Mutating an antibody Fv against an N-acetyltransferase domain-containing protein

The target is an N-acetyltransferase domain-containing protein from Bacillota: MKKYEFKNNIPTLEEYKYLCESVGWTNYMNFEVVETSLKNSIHCITVKDNEQIVGMGRIVGDGAIYFYIQDIVVHPDYQKNGIGKKIMHILVEYLNQNAPDKAFVGLFASQGKESFYEKYDFKDYSPNMTGMFTVISKK

The starting heavy (HC) and light (LC) variable domains, each numbered sequentially: VH: EVQLVESGGGLVQPGGSLRLSCAASGFSIRDRVTHWVRQSPGKGLEWVARIYPAIGDTRYADSVKGRFTISADTSKNTAYLQMNSLRAEDTAIYYCSRYDFTEYGLRGYWGQGTLVTVSS VL: DIQMTQSPILLSASVGDRVTITCRASQDVMFFVAWYQQRTNGSPRLLIYSIDELQSGVPSRFSGSRSGTDFTLTISSLQPEDEADYYCQQSRGSPTTFGAGTKVEIK

The two are predicted to dock like this:
């Protein structure tokens, strides 16, 4: 079986755009600030098939109290091959090695994936706490 | 080349003190967790303490809490273990170690160890 | 504390043999299990992390596997340079803990 190449690095701007376009995120992303955003990652994984990026995932936060798993993306043609699970394993290993006691780690789980994340001690805290977000709009 | 070098071990009487050093090269200790692990015939490998210098996070094994203090001097790229109120059961080879998430996966680094003997 | 019960304590084998070493965790450790090699007068050397991931530069004859809370290090064809002590480690629980070790002898 051919193995995908998992690396602990950040993607280029063009690689990031490619992945975002593949999953329909183009209209939601401000690509002018992406290089700064990626460089400020706590940790980042890229996944390649030969030279072609096919997935990524990262941790953002302050590196001490608050960590957030973000940008878990697998190109649609490569989904259901275990890539997303391996990305998650690497990110959780990083947190286990480096996060302080009582660090908060958050993520948004797709519906139906809750039991997978519960194996890593993530919990759904509804209704005592509810996930909320907004998107800043500037004309 | 990445290296960790421990020093400061020696013979000390019970109740005495020693300060161990872990000098790092090829990496900055600031943005990495550095561990102290000790090895003795009676207890084998035993984790002792860790420090993450960039955020000031420290942790200690219960067996050493209150007696040992881990610290770091990032300008010298060196971690320290201050050991006070030493007991016979603290006799061991003390290693410093660290783990890096490299491009090719996790790599572990361990120094050569420094012997601490606590004996009358 | 999570205990890692390692067996056997001593293993004597010939060059070319398949060698297995087992650790049982006293409770669930997810995938936070590592294996170390320590040669005579040497420091511990990481071989495997996350159950079955080889550290870069570790020979492919080393492998790791899991069955429930039992974790296994396998050397598919023992070589003379593999004579050493081997330790498992869990790092899910605080504190991280090690097995008591397995001495592998060539004979």
């Amino acid at each position: 079986m051919k193995k995908y190449e998992f690396k602990n690095n950040i993607p280029t701007l063009e690689e990031y755009k490619y992945l975002c376009e593949s999953v329909g995120w183009t209209n939601y992303m401000n690509f002018e600030v992406v290089e700064t955003s990626l460089k400020n990652s706590i940790h980042c994984i890229t996944v390649k098939d030969n030279e072609q990026i096919v997935g990524m995932g990262r941790i953002v936060g302050d590196g001490a109290i608050y960590f957030y798993i973000q940008d878990i993306v697998v190109h649609p043609d490569y989904q259901k091959n275990g890539i997303g699970k391996k990305i998650m394993h690497i990110l959780v290993e990083y947190l286990n090695q480096n996060a302080p006691d009582k660090a908060f780690v958050g993520l948004f789980a797709s519906q139906g994936k809750e039991s997978f994340y519960e194996k890593y001690d993530f919990k759904d805290y509804s209704p005592n706490m509810t996930g909320m977000f907004t998107v800043i709009s500037k004309k | 080349e990445v290296q960790l070098v421990e020093s400061g071990g020696g013979l000390v009487q019970p109740g005495g003190s020693l300060r161990l050093s872990c000098a790092a090269s090829g990496f900055s200790i600031r943005d990495r967790v550095t561990h102290w692990v000790r090895q003795s015939p009676g207890k084998g490998l035993e984790w002792v303490a860790r420090i993450y210098p960039a955020i000031g996070d420290t942790r200690y094994a219960d067996s050493v809490k209150g007696r040992f203090t881990i610290s770091a001097d990032t300008s010298k790229n060196t971690a320290y273990l201050q050991m006070n109120s030493l007991r016979a059961e603290d006799t061991a080879i003390y290693y410093c170690s660290r783990y890096d998430f490299t491009e090719y996966g996790l790599r572990g680094y361990w120094g050569q160890g420094t012997l601490v003997t606590v004996s009358s | 504390d999570i205990q890692m019960t390692q067996s056997p304590i001593l293993l004597s084998a010939s060059v070319g043999d398949r060698v297995t070493i087992t650790c049982r965790a006293s409770q669930d450790v997810m995938f936070f299990v590592a294996w170390y090699q320590q040669r005579t007068n040497g420091s511990p050397r990481l071989l495997i992390y996350s159950i079955d991931e080889l550290q870069s530069g570790v020979p492919s004859r080393f492998s790791g596997s899991r069955s429930g809370t039992d974790f296994t290090l396998t050397i598919s064809s023992l070589q003379p340079e593999d004579e050493a002590d081997y330790y498992c480690q869990q790092s899910r629980g605080s504190p991280t803990t090690f097995g008591a070790g397995t001495k592998v002898e060539i004979k």

Nothing here is measured in a lab; all structures and effects are computed predictions.

How would binding shift with HC T58K, Y99F and E103G? Thr58 makes no steady contact, Tyr99 grazes the target's Gln97, and Glu103 rests against its Lys7.

Prediction: It would probably not shift, so the starting design remains the baseline. Lys58 and Phe99 behave like their predecessors, and Gly103 brushes target residues Phe6 to Asn8. The glutamate side chain seems dispensable.

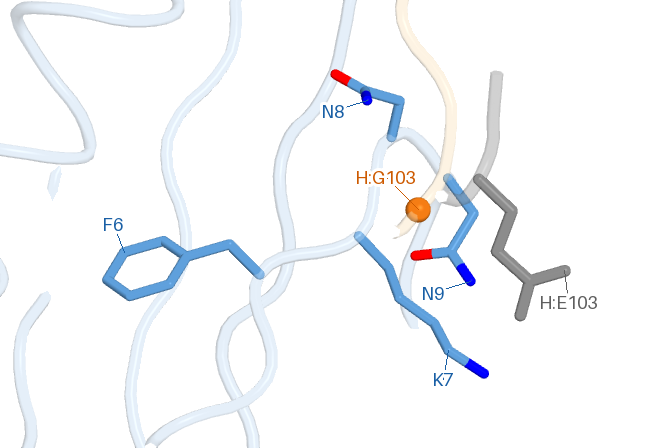
HC E103G near Phe6, Lys7 and Asn8, with the old side chain gray, the new one orange and target residues blue. These views use one predicted model apiece and draw its polar contacts as dashes; the text goes by what most predictions agree on, which may be fewer bonds.

Can I order LC F32L, S94G and T96W without losing binding? Phe32 lies against the target's Val92, Glu93 and Asn96; the other two lack steady contacts.

Prediction: Yes, binding should improve, and this becomes the baseline. Leu32 keeps Glu93 and Asn96, Gly94 stays clear, and Trp96 just reaches the target's Gln97. Leucine may fit more easily than a rigid ring, but no mutation can be credited alone.

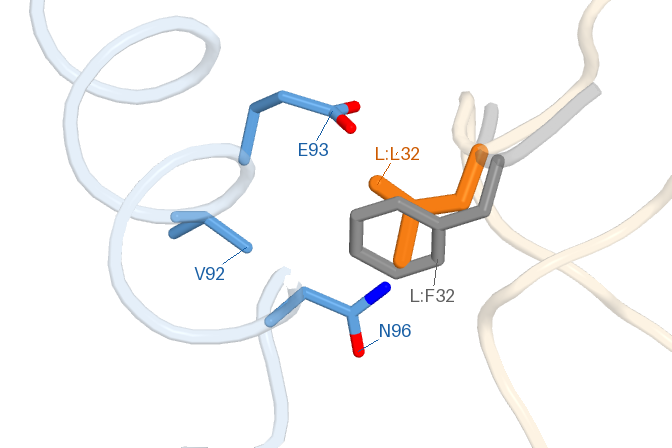
LC F32L beside the target's Val92, Glu93 and Asn96.

Are HC Y52I and LC S50N likely to hurt the interaction? Tyr52 skims the target's Asn98, and Ser50 hydrogen-bonds to its Glu93.

Prediction: Yes, they likely hurt it. Ile52 settles against Asn98, but Asn50 loses the Glu93 bond, and HC Arg50 releases the target backbone at Gln97 and Ala99. The lost hydrogen bonds probably outweigh the added packing.

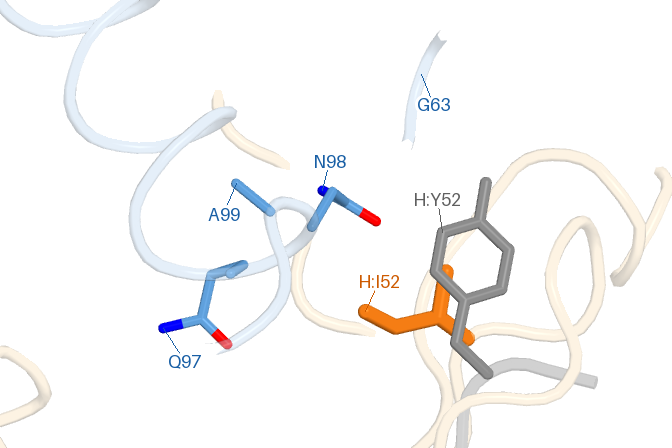
HC Y52I near the target's Gln97, Asn98 and Ala99.

What verdict would you give HC V33H and E103D? Val33 lightly touches the target's Gln97 and Asn98; Glu103 meets its Lys7 and bonds to Asn8, backbone to backbone.

Prediction: Very unfavourable; binding falls sharply. His33 presses on Gln97 and hydrogen-bonds to Asn98, but the pose shifts, Asp103 loses contact, and HC Ile55 leaves the target's Ala64 and Pro100. The bulkier histidine may lever the binder out of place.

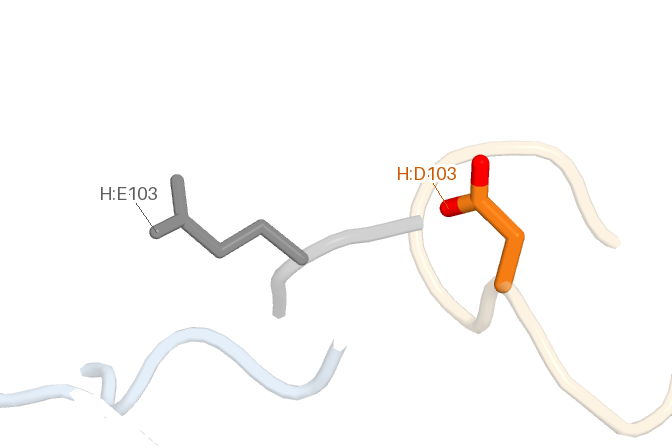
HC E103D, with the old binder laid onto the new pose and no target residue close enough to draw.

In which direction do HC I55T, F101Y and L106P push binding? On the target, Ile55 covers Ala64 and Pro100, Phe101 nestles among His43, Glu93, Tyr94 and Gln97, and Leu106 grazes Glu93 and Gln97.

Prediction: Steeply downward, with no reliable pose to inspect. Hydroxyls may be costly at these nonpolar contacts, or proline may distort CDR-H3.

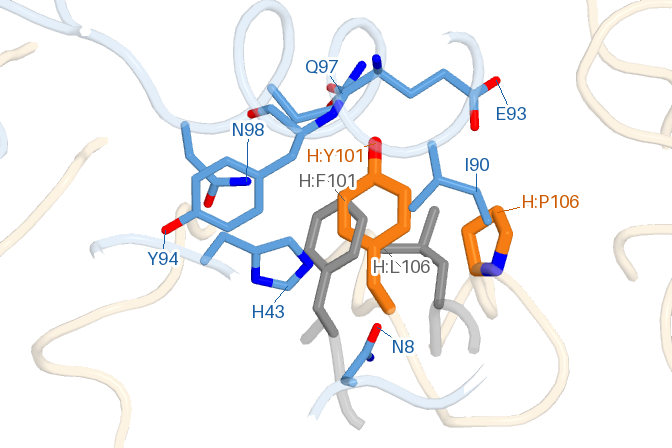
HC F101Y and L106P with the target's His43, Glu93, Tyr94 and Gln97.

How would binding change with HC Y99L and LC S91R? Tyr99 leans on the target's Gln97, while Ser91 hydrogen-bonds to its Asn96 through both side chain and backbone.

Prediction: It would probably stay level, leaving the baseline unchanged. Leu99 retains Gln97. Arg91 keeps the backbone bond and swaps the other for a salt bridge to the target's Glu93, apparently an even trade.

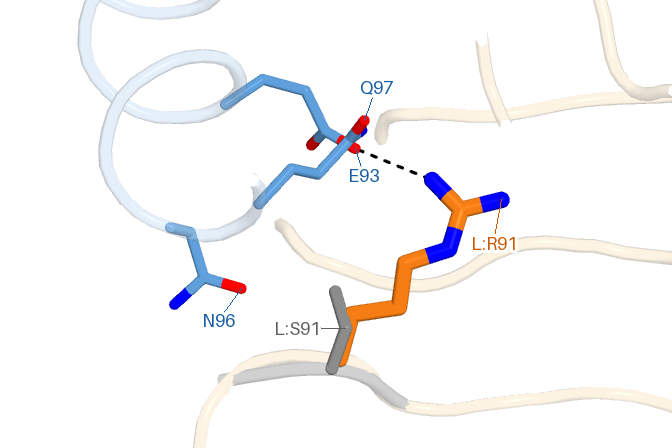
LC S91R beside the target's Glu93, Asn96 and Gln97.

Can I safely order HC I55W and Y104M with LC L32H? Ile55 contacts the target's Ala64 and Pro100, Tyr104 skims its Lys7, and Leu32 meets its Glu93 and Asn96.

Prediction: No, binding likely drops severely, and no dependable pose emerges. Tryptophan may be too large for its site, or histidine too polar to replace leucine.

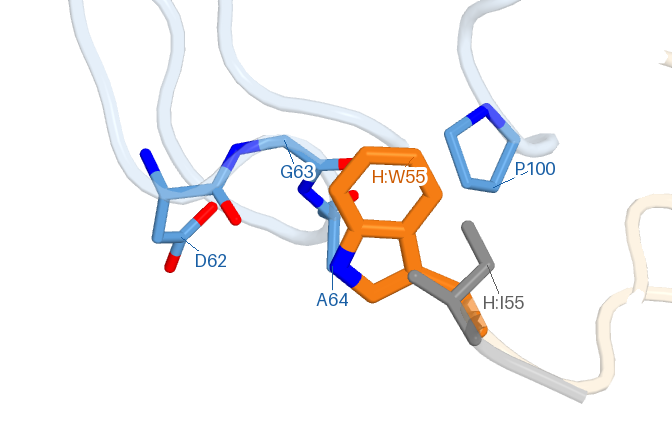
HC I55W laid onto the earlier pose, near the target's Gly63, Ala64 and Pro100.

Could you tell me whether HC I55V and Y104N would hurt? Again, Ile55 sits against the target's Ala64 and Pro100, and Tyr104 just reaches its Lys7.

Prediction: No, the interaction probably stays the same, as does the baseline. Val55 keeps Ala64 and Asn104 hydrogen-bonds to Lys7. A smaller aliphatic residue seems sufficient at 55.

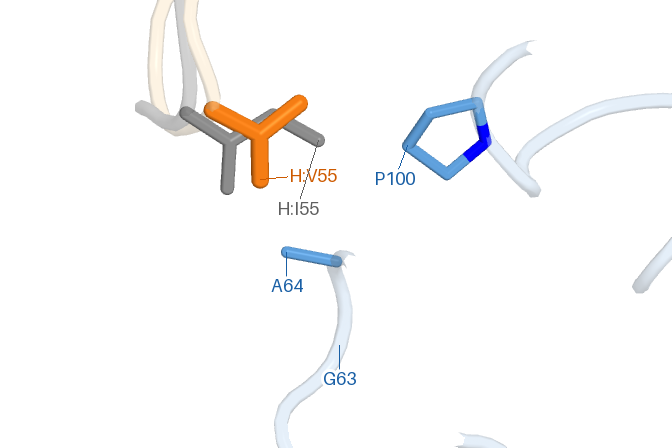
HC I55V near the target's Gly63, Ala64 and Pro100.

What is the verdict on HC T102Y with LC L32S and S50R? Thr102's backbone bonds to the target's Asn8, Leu32 contacts its Glu93 and Asn96, and Ser50 bonds to Glu93.

Prediction: Strongly unfavourable; binding goes far down. Tyr102 keeps the backbone bond, Arg50 forms a salt bridge with Glu93, and Ser32 bonds to Asn96. However, leucine's packing disappears and LC Ser91 lets go of Asn96, losses the new polar contacts seemingly cannot repay.

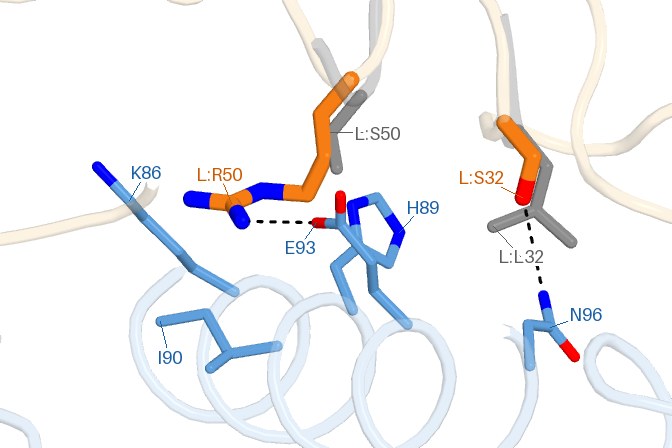
LC S50R and L32S with the target's His89, Glu93 and Asn96.

Which way do HC I55V and E103G with LC F31T push binding? On the target, Ile55 touches Ala64 and Pro100, Glu103 engages Lys7 and Asn8, and Phe31 covers His89, Val92 and Tyr120.

Prediction: Upward, giving a new baseline. Val55 holds Pro100, Thr31 keeps His89 and Tyr120, and Gly103 bonds more extensively to Asn8. HC His35 gains a hydrogen bond to the target's Gln97. Smaller side chains may allow closer seating. Both HC mutations appeared in neutral designs, which points to F31T or the combination.

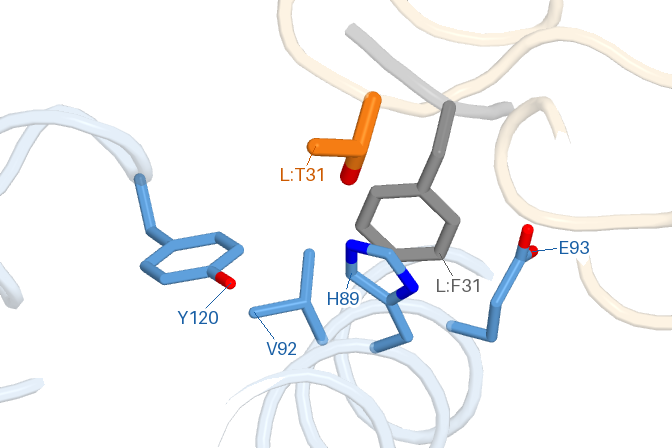
LC F31T beside the target's His89, Val92 and Tyr120.

How would binding respond to HC G105P and LC M30T? Gly105's backbone bonds to the target's Phe6 and Asn8; Met30 lies against its Tyr120 and Asp121.

Prediction: It would likely weaken. Pro105 touches the target's Phe6 and Ile90 but loses the Phe6 bond, plausibly because proline has no backbone NH. Thr30 loses Tyr120, and HC Tyr104 leaves the target's Glu5 and Lys7.

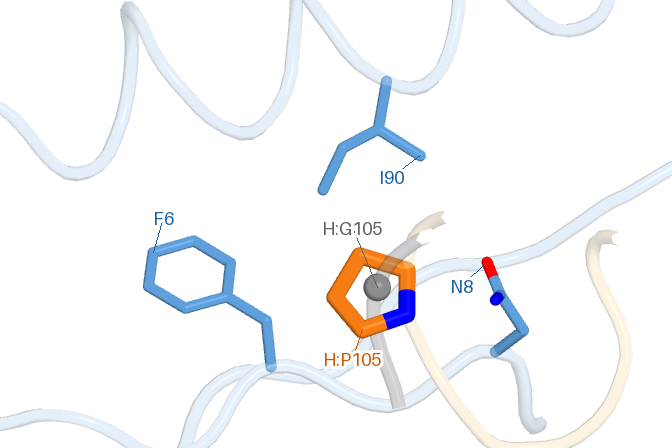
HC G105P with the target's Phe6, Asn8 and Ile90.

Can I order HC D57R and LC L32Q without worry? Asp57 brushes the target's Pro100 and Asp101, and Leu32 rests on its Glu93 and Asn96.

Prediction: No, binding likely plummets, with no credible pose. Glutamine may be too polar at 32, while Arg57 could repel nearby HC Arg59.

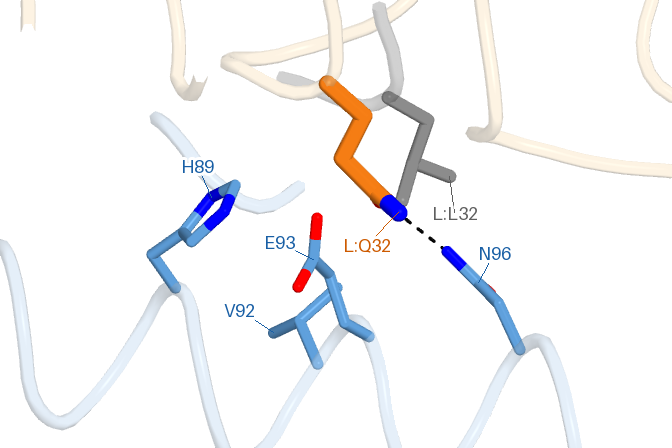
LC L32Q near the target's Val92, Glu93 and Asn96.

Would HC V33T and Y104E with LC S50E harm the interaction? On the target, Val33 grazes Gln97 and Asn98, Tyr104 lies along Glu5 and Lys7, and Ser50 touches His89 and bonds to Glu93.

Prediction: Yes, probably severely; no trustworthy pose is found. Charge repulsion is a plausible cause, since the new glutamates would face Glu5 and Glu93.

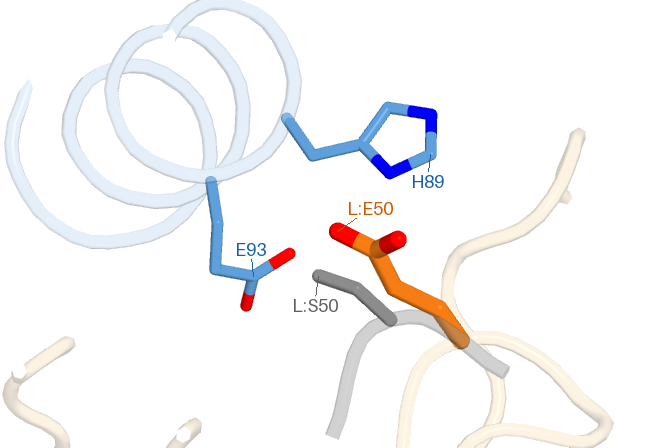
LC S50E beside the target's His89 and Glu93.

How would you judge HC Y52N and D57E? Tyr52 leans on the target's Asn98, and Asp57 only skims its Pro100 and Asp101.

Prediction: Favourable; binding goes up, and this becomes the baseline. Asn52 hydrogen-bonds to the Asn98 backbone, while the longer Glu57 lies against Pro100 and bonds to the Asp101 backbone. This loop's available backbone seems to suit polar partners, though neither mutation is tested alone.

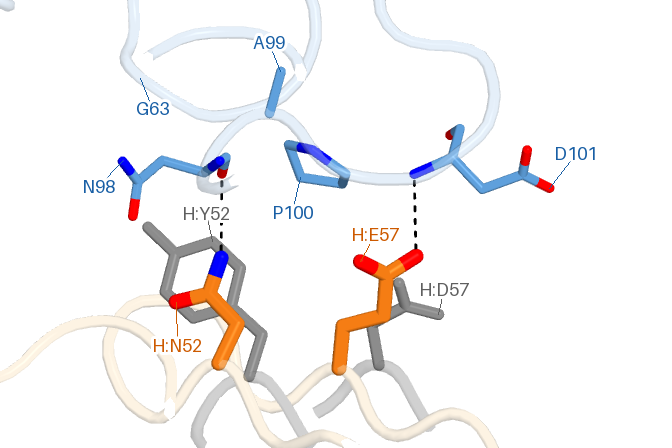
HC D57E and Y52N with the target's Asn98, Pro100 and Asp101.

Where do HC H35Q, E57M and Y104L push binding? His35 bonds to the target's Gln97, Glu57 engages its Pro100 and Asp101, and Tyr104 covers its Glu5 and Lys7.

Prediction: Far downward. Met57 and Leu104 preserve the packing, but the hydrogen bonds from 35 and 57 vanish. So do the salt bridges from HC Arg59 to Asp101 and LC Glu53 to the target's Lys86. Packing alone seems unable to replace this polar network.

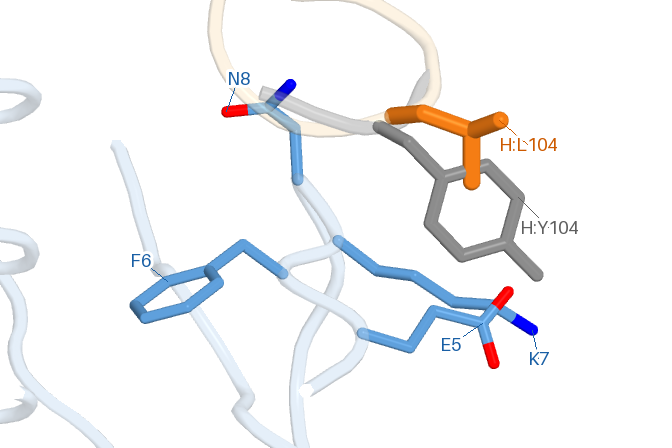
HC Y104L near the target's Glu5, Phe6 and Lys7.

How would binding shift with HC R59H and Y99A plus LC R92T? Arg59 and Arg92 form salt bridges with the target's Asp101 and Asp121, respectively, and Tyr99 contacts its Gln97.

Prediction: It would likely weaken greatly, leaving no convincing pose. Removing the positive partners of both aspartates is a plausible cause, and alanine may leave a gap beside Gln97.

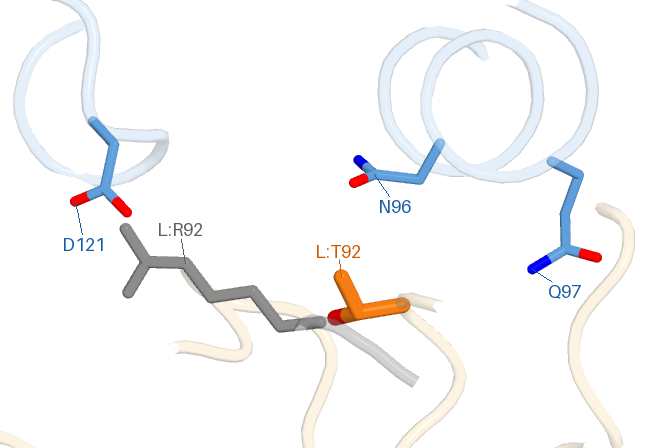
LC R92T with the target's Asn96, Gln97 and Asp121.

The best design carries HC Y52N, I55V, D57E and E103G with LC F31T, F32L, S94G and T96W. It has a confidently modelled interface and is predicted to bind far better than the start: VH: EVQLVESGGGLVQPGGSLRLSCAASGFSIRDRVTHWVRQSPGKGLEWVARINPAVGETRYADSVKGRFTISADTSKNTAYLQMNSLRAEDTAIYYCSRYDFTGYGLRGYWGQGTLVTVSS VL: DIQMTQSPILLSASVGDRVTITCRASQDVMTLVAWYQQRTNGSPRLLIYSIDELQSGVPSRFSGSRSGTDFTLTISSLQPEDEADYYCQQSRGGPWTFGAGTKVEIK

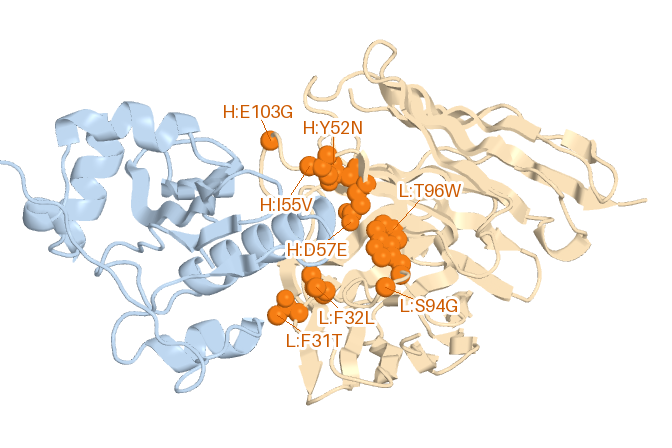
The final complex, with the target pale blue, the binder pale orange and side chains that differ from the start as orange spheres.

What does this target want? Along its helix from Lys85 to Gln97, the predictions favor nonpolar packing from HC Phe101 and LC Leu32, a compact LC Thr31, and hydrogen bonds from LC Ser50 to Glu93, LC Ser91 to Asn96 and HC His35 to Gln97. Its Asn98 to Asp101 stretch suits polar HC Asn52 and Glu57, with a modest aliphatic residue at HC 55. Its strand at Phe6 to Asn8 pairs with the CDR-H3 backbone, where glycines at 103 and 105 fit well. The predictions also favor keeping opposite charges paired: HC Arg59 with Asp101, LC Arg92 with Asp121, and LC Asp52 and Glu53 with Lys85 and Lys86.

Because mutations come in groups, the cautions are inferences. The predictions lean against polar residues at LC 32, larger ones at LC 50, bulky rings at HC 33 or 55, proline in CDR-H3, and acidic side chains facing the target's glutamates.